The binder covered a largely hydrophobic surface on the TfoX N-terminal domain-containing protein from Marinobacter. The patch ran from the N-terminal strands onto neighbouring helices, with charged side chains scattered among the nonpolar ones.

Target sequence: MFGLVADDVLYLKVDGESVDRFIDLGLEPFEYEKNGAKIKMSYYMAPESIFEDFEQAKEWAALAFDAALRARKSAAIATAKKKKDLHGSTL

Starting minibinder, 77 residues: SNSKKIIAFVEDKDLEELGIKGTLPLPMKGGNYAFIDFVKKDDPKLEEKIRSENLKLAKKLGAKRAEIIFIVVDENQ

The predicted pose of the binder on its target:
Amino acid sequence: MFGLVADDVLYLKVDGESVDRFIDLGLEPFEYEKNGAKIKMSYYMAPESIFEDFEQAKEWAALAFDAALRARKSAAIATAKKKKDLHGSTL
Amino acid sequence: SNSKKIIAFVEDKDLEELGIKGTLPLPMKGGNYAFIDFVKKDDPKLEEKIRSENLKLAKKLGAKRAEIIFIVVDENQ
């Protein structure tokens, strides 16, 4: 999951690599109450430009998808160290 | 509930057989929709199938027009 809508607000998945872009724009995290406590999720408000500009829609959607992909990879390899090198090989 | 809507933007296992990693339907201004589709590779036959599914959903959502965009995602990045 890389996006959700709550109270007519679109939220996008973030992680440590992407969250600063949201914070720098003043976008706020998604929070909900459970058992009287506020729970923060790794989702931040989408900028309004995502609905106004098609190039912005592509950029922010890709950012959210990549954050979700990193979170899935991190959970799957928590016991193994990963390398951050990009390789253009396909098999 | 009032004003709570959740649109799941999921990695769908059934769509993964088709090579789709996820779809983001966006309500754009003017009553249009944009569909951002994440795929494993650039495959015209797969894209035609995804476009058909996006257009079905656009019809359900009442969209006037739908713009469909494919983003290739390399799992080995």
């Amino acid at each position: 999951m890389f996006g959700l809508v709550a109270d007519d607000v679109l939220y996008l998945k973030v992680d440590g690599e992407s969250v600063d872009r949201f914070i720098d724009l003043g976008l706020e995290p998604f929070e909900y109450e459970k058992n009287g406590a506020k729970i923060k999720m790794s989702y931040y408000m989408a900028p309004e430009s995502i609905f106004e500009d098609f190039e912005q829609a592509k950029e922010w959607a890709a950012l959210a998808f990549d954050a979700a992909l990193r979170a899935r990879k991190s959970a799957a390899i928590a016991t193994a160290k990963k390398k951050k090198d990009l390789h253009g090989s396909t098999l | 509930s009032n004003s709570k809507k959740i649109i799941a933007f999921v990695e769908d296992k059934d769509l993964e057989e088709l090579g789709i990693k996820g779809t983001l339907p966006l309500p754009m201004k003017g009553g249009n929709y944009a569909f951002i589709d994440f795929v494993k590779k650039d495959d015209p036959k797969l894209e035609e199938k995804i476009r058909s599914e996006n257009l079905k959903l656009a019809k359900k959502l009442g969209a006037k027009r739908a713009e469909i965009i494919f983003i290739v995602v390399d799992e080995n990045q």

All structures and binding effects here were computed, not measured, and may be mistaken. Each step made one or more swaps in the parent sequence, meaning the best binder up to that point, and was compared with it.

## Step 1: F9K

Binder F9, in the first strand, became lysine. The starting design had no reliable placement on the target, so the phenylalanine had no known partners. The swap was predicted to weaken binding and was dropped. The variant could not be placed either, leaving no contacts to explain the loss.

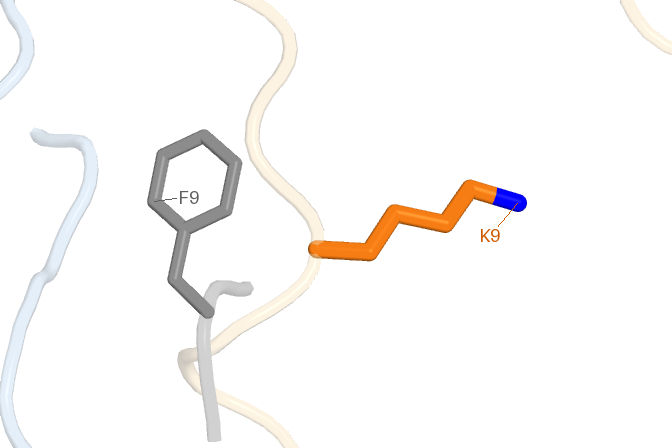
Binder swap F9K, with the old side chain gray and the new one orange; target residues, blue in these close-ups, are too distant to appear here. Each close-up shows one of several predicted models, with close polar atoms joined by dashes; a bond that most other predictions lack is treated as absent in the text.

## Step 2: K5R, F38H, I69R

These swaps changed a binder loop lysine and two hydrophobic residues in the third and fourth strands, none with assignable contacts. Predicted affinity fell. The binding mode stayed uncertain, and although trading two nonpolar side chains for polar ones may have been costly, no swap could be blamed individually.

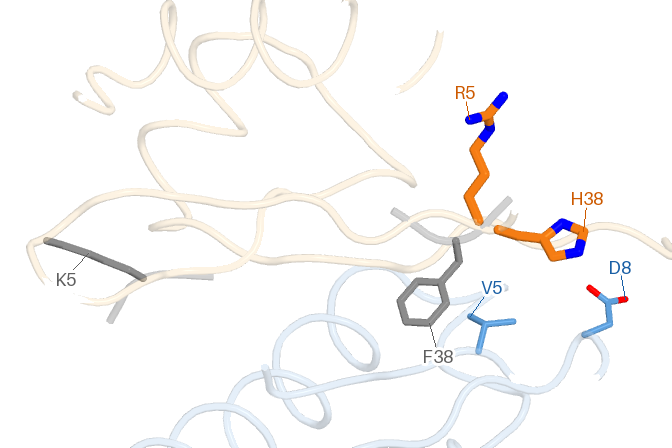
Binder swaps F38H and K5R, with target V5 and D8.

## Step 3: K29F

In the binder's second strand, K29, again without known partners, became phenylalanine. Predicted affinity was essentially unchanged, and the parent sequence stayed. The added ring did not settle the binder onto the target.

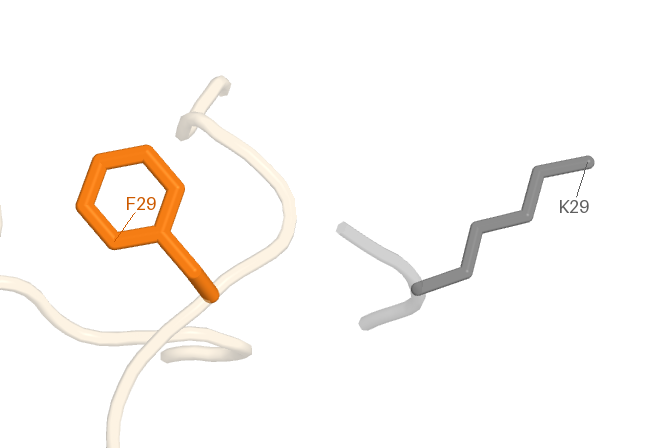
Binder swap K29F, with no target residue near enough to draw.

## Step 4: F9R

Arginine replaced binder F9, whose contacts were still undefined. The result was a predicted loss, with no dependable model of the complex. Both positively charged replacements had thus fared worse than phenylalanine in the starting sequence, for no visible structural reason.

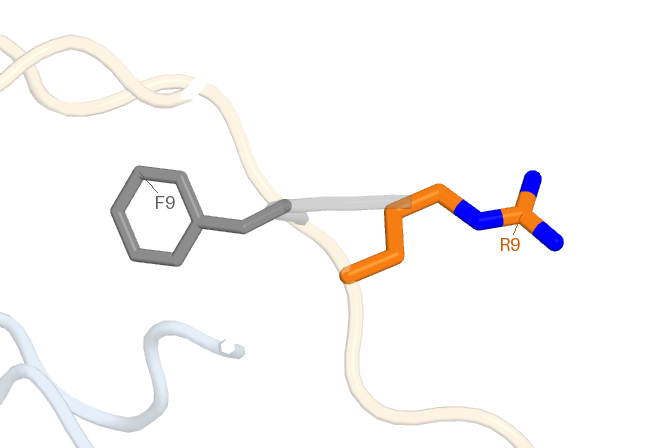
Binder swap F9R, with no target residue within drawing range.

## Step 5: S3K, K4S, V10E

Two residues in the binder's N-terminal loop changed along with V10 in the first strand; none had an established contact. The modelled interface improved, and this variant became the parent sequence.

The binder now had a credible position on the target. Its E10 rested against target M1, its S4 grazed target D7, and its K3 had no consistent partner. Glutamate may have suited the target's exposed N-terminal end better than valine, but the gain belonged to the three swaps together.

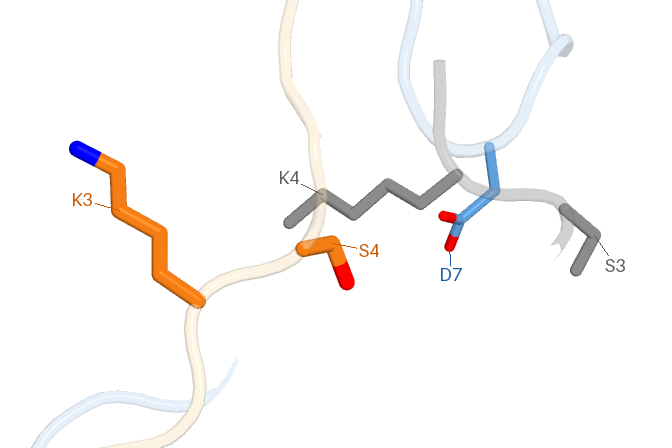
Binder swaps K4S and S3K, with target D7.

## Step 6: I36M, E67Y, V73L

Binder I36 and E67, in the third and fourth strands, lay against target A61 and F54 respectively, while loop residue V73 met target F65. Replacing all three was predicted to weaken binding, and the set was discarded. The placement became unreliable again. Longer or bulkier side chains may have crowded the helical face, though their separate effects were unknown.

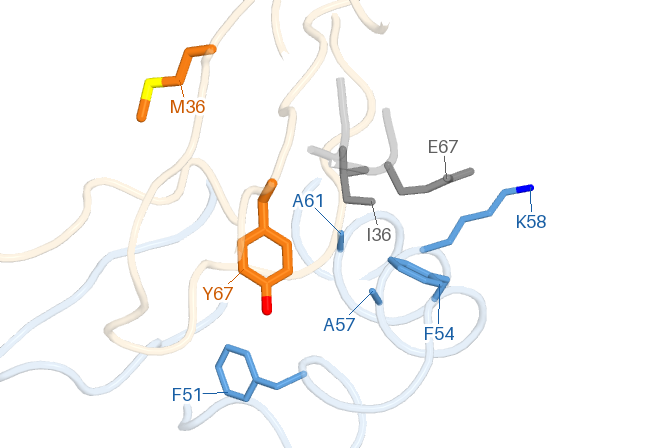
Binder swaps I36M and E67Y, with target F51, F54, A57, K58 and A61.

## Step 7: F9K

Lysine went into binder position 9 of the current parent sequence. Here F9 packed against target F2, G3, L4, V5 and L10, and formed backbone hydrogen bonds with target F2 and G3. Predicted affinity rose, and the swap was carried forward.

K9 only brushed target M1 and F2, and binder I7 lost its backbone hydrogen bond to target V5, so the contacts did not explain the gain. Since the same swap had been a predicted loss in step 1, its effect apparently depended on the surrounding sequence.

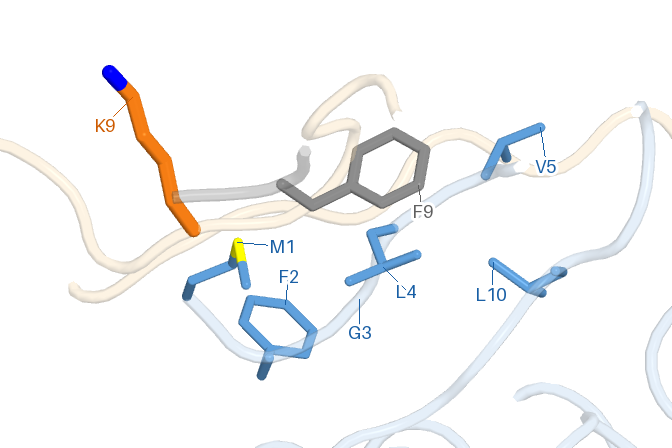
Binder swap F9K, with target M1, F2, G3, L4, V5 and L10.

## Step 8: K5L, E10N, V73I

Binder K5 made a backbone hydrogen bond with target V5. Binder E10 lay against target M1 and hydrogen-bonded to its backbone, and binder V73 touched target F65. With all three replaced, the modelled interface deteriorated sharply and no clear binding mode remained. Asparagine is shorter than glutamate and uncharged, so it may have missed the target's backbone, but the other swaps could equally have been responsible.

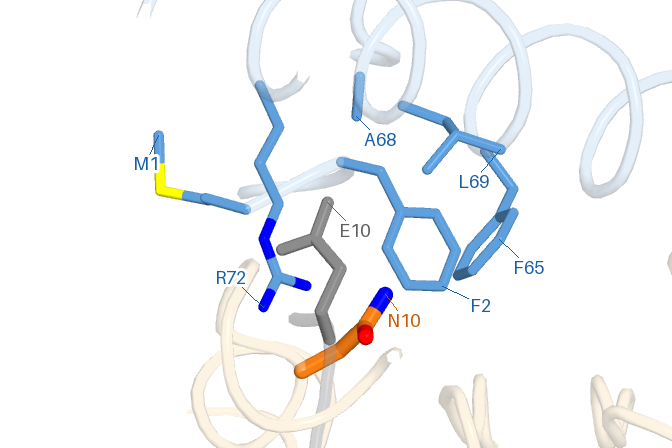
Binder swap E10N, with target M1, F2, F65, A68, L69 and R72.

## Step 9: I6F, V73I, E75D

All three positions sat in binder loops. I6 contacted target M1, V73 contacted target F65, and the backbone of E75 hydrogen-bonded to target K73. A large predicted loss followed, and the binder could no longer be placed with confidence. V73I was shared with step 8, which made it a suspect, but it was never tested alone.

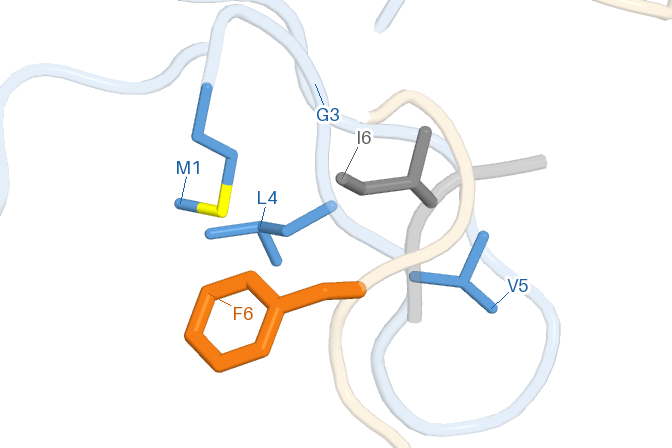
Binder swap I6F, with target M1, G3, L4 and V5.

## Step 10: M28E

Binder M28, in the second strand, spread across target I50, F51, E52, D53, F54 and A57. Glutamate here was predicted to weaken binding greatly, and the docking became uncertain. The likely reason was a double mismatch: a negative charge pressed against hydrophobic residues, right beside two acidic ones. Flexible, uncharged methionine would have faced neither problem.

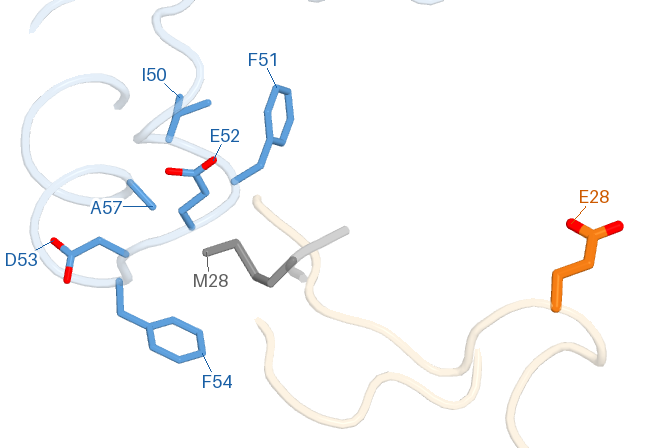
Binder swap M28E, with target I50, F51, E52, D53, F54 and A57.

## Step 11: K3S, T23A, P27A

These binder residues made only glancing contacts: loop residue K3 with target V5, and second-strand residues T23 and P27 with target F2 and F51 respectively. Predicted affinity fell steeply, leaving no trustworthy complex. Such light contacts hardly accounted for it, so the swaps may have altered the binder's own shape or charge balance.

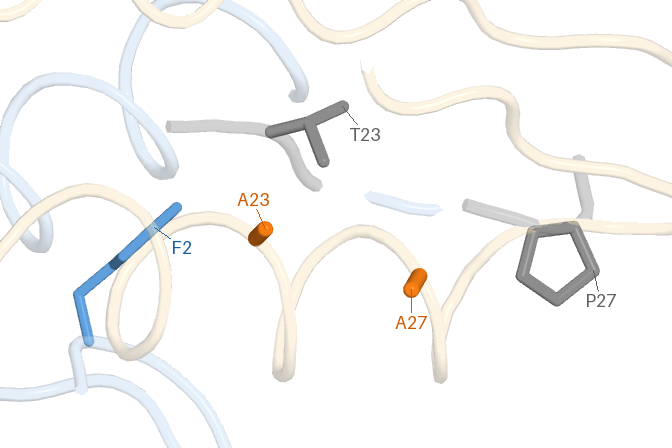
Binder swaps P27A and T23A, with target F2.

## Step 12: A34L

Binder A34, in the third strand, sat against the ring of target F54. Leucine brought a large predicted loss, and the model no longer settled on a placement. Alanine probably allowed a close approach to the ring that leucine's three extra carbons obstructed.

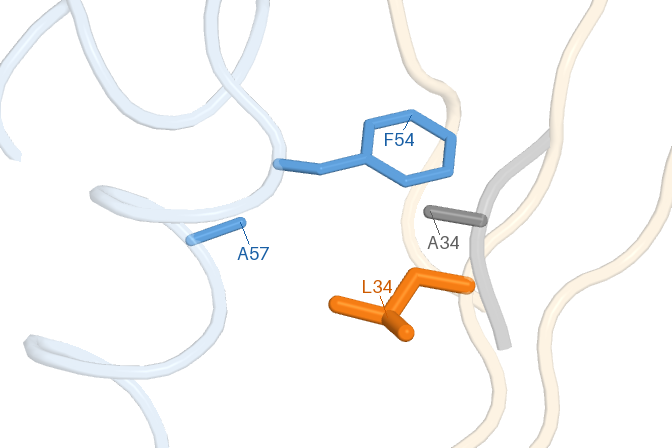
Binder swap A34L, with target F54 and A57.

## Step 13: A8M

Methionine replaced binder A8, a first-strand residue nestled against target F2 and G3. The modelled interface deteriorated badly, and no new contacts could be assigned. Glycine has no side chain and lets a partner come close to the backbone, so there may have been little room for methionine.

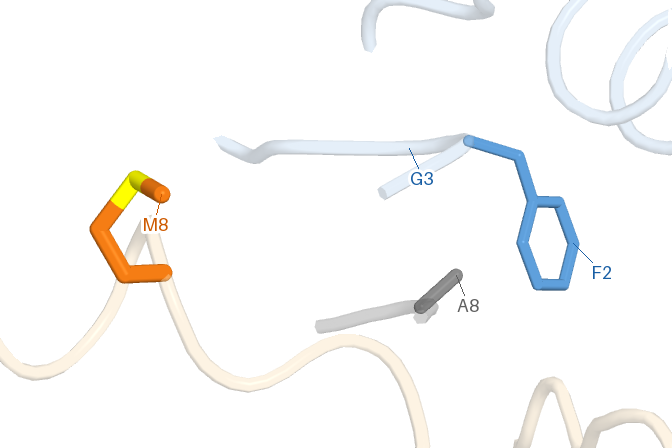
Binder swap A8M, with target F2 and G3.

## Step 14: S1Y, E10Y, Q77D

Binder S1 hydrogen-bonded to target D7, binder E10 held target M1 through packing and a hydrogen bond to its backbone, and the binder's terminal Q77 had no regular partner. The combination was predicted to weaken binding substantially, and the binder's position became doubtful. As in step 8, removing E10 coincided with a loss, but the accompanying swaps obscured its share.

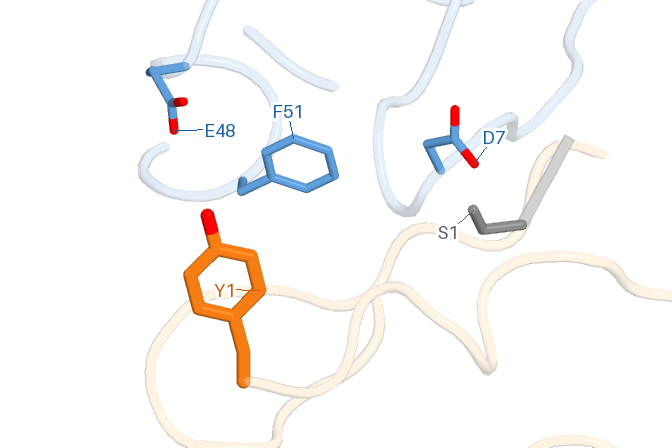
Binder swap S1Y, with target D7, E48 and F51.

## Step 15: E16D

Binder E16, in the first helix, formed a salt bridge with target R72. Aspartate kept the charge on a side chain one carbon shorter. Predicted affinity dropped a long way, and no convincing complex emerged. Aspartate may have fallen short of the arginine, or destabilised the helix, which it favors less than glutamate does.

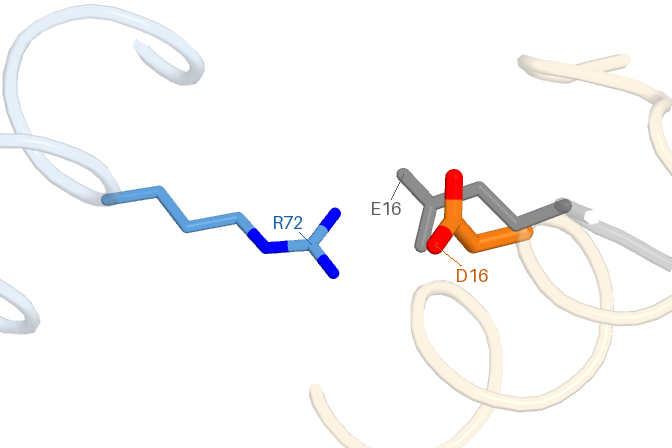
Binder swap E16D, with target R72.

## Step 16: I7F

In the first strand, binder I7 packed against target V5 and L10. Phenylalanine produced a large predicted loss, with no secure placement. A rigid ring probably fitted these aliphatic neighbours less well than branched isoleucine, despite being similarly hydrophobic.

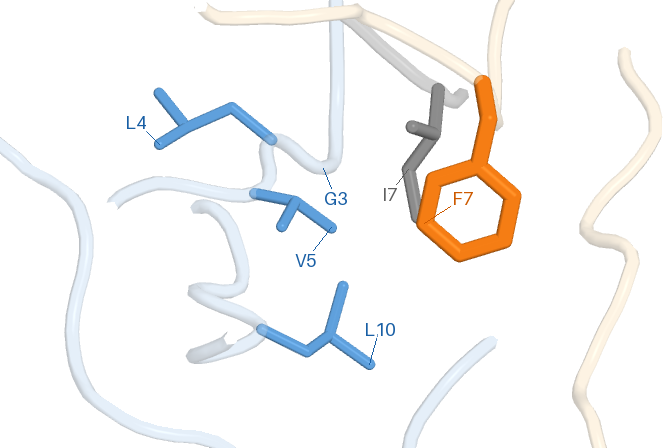
Binder swap I7F, with target G3, L4, V5 and L10.

## Step 17: P25V

Valine replaced binder P25, a second-strand residue with no persistent target contact. The modelled interface improved greatly, and the swap was kept.

V25 had no persistent contact either, but the binder shifted on the target. Binder K3 gained packing against target D8 and F51 and a salt bridge with target E48. The binder's E16 lost its salt bridge to target R72, and its E75 lost the hydrogen bond to target K73. Proline lacks a backbone NH and disrupts strand pairing, whereas valine favors strands, so a more regular strand may have let the binder reseat itself.

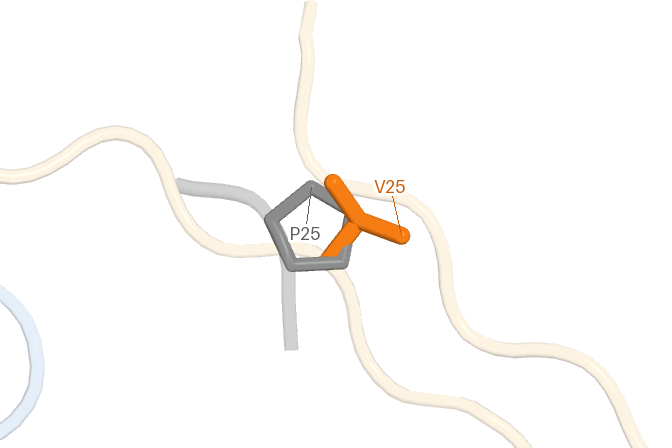
Binder swap P25V, with no target residue close enough to show.

## What the predictions favor

The best design came from step 17 and carried S3K, K4S, F9K, V10E and P25V. It showed a large predicted gain over the start, with a confidently modelled interface.

Final sequence: SNKSKIIAKEEDKDLEELGIKGTLVLPMKGGNYAFIDFVKKDDPKLEEKIRSENLKLAKKLGAKRAEIIFIVVDENQ

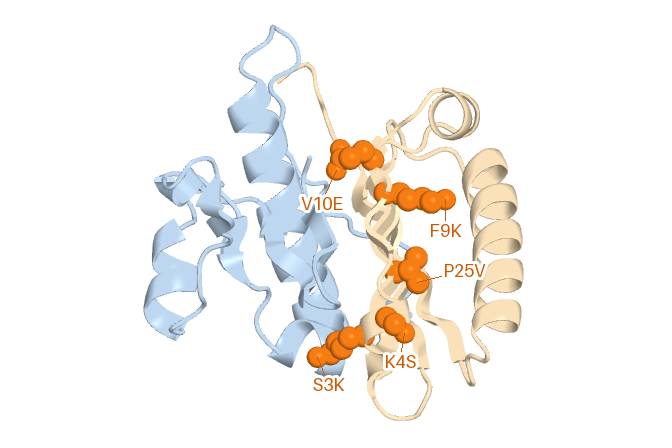
The final complex, with the target pale blue, the binder pale orange and side chains that differ from the start as orange spheres.

The predictions favored a broad hydrophobic face over the target's aromatic residues. Binder I6, L24 and L26 together covered target F2, V5, L10, I50 and F51, while binder M28 and A34 flanked target F54. Along the target helix, binder I36 met A57 and A61, binder F38 met A61, A62 and F65, and binder I69 and I71 lay against K58. Binder V73 also touched target F65.

Polar contacts completed the interface: binder K3 paired with target E48, binder E10 hydrogen-bonded to the backbone of target F2, and binder K29 made a backbone hydrogen bond with target F51. Many of these positions were never varied alone, so their chemistry was supported mainly by the final model.

The single swaps favored an uncharged, hydrophobic residue at binder position 28, a small one at 34 and valine over proline at 25. Before the binder shifted, the predictions also preferred alanine at 8, isoleucine at 7 and glutamate at 16. They argued against an acid beside target E52 and D53, and against extra bulk facing target F54 or the target's N-terminal strand.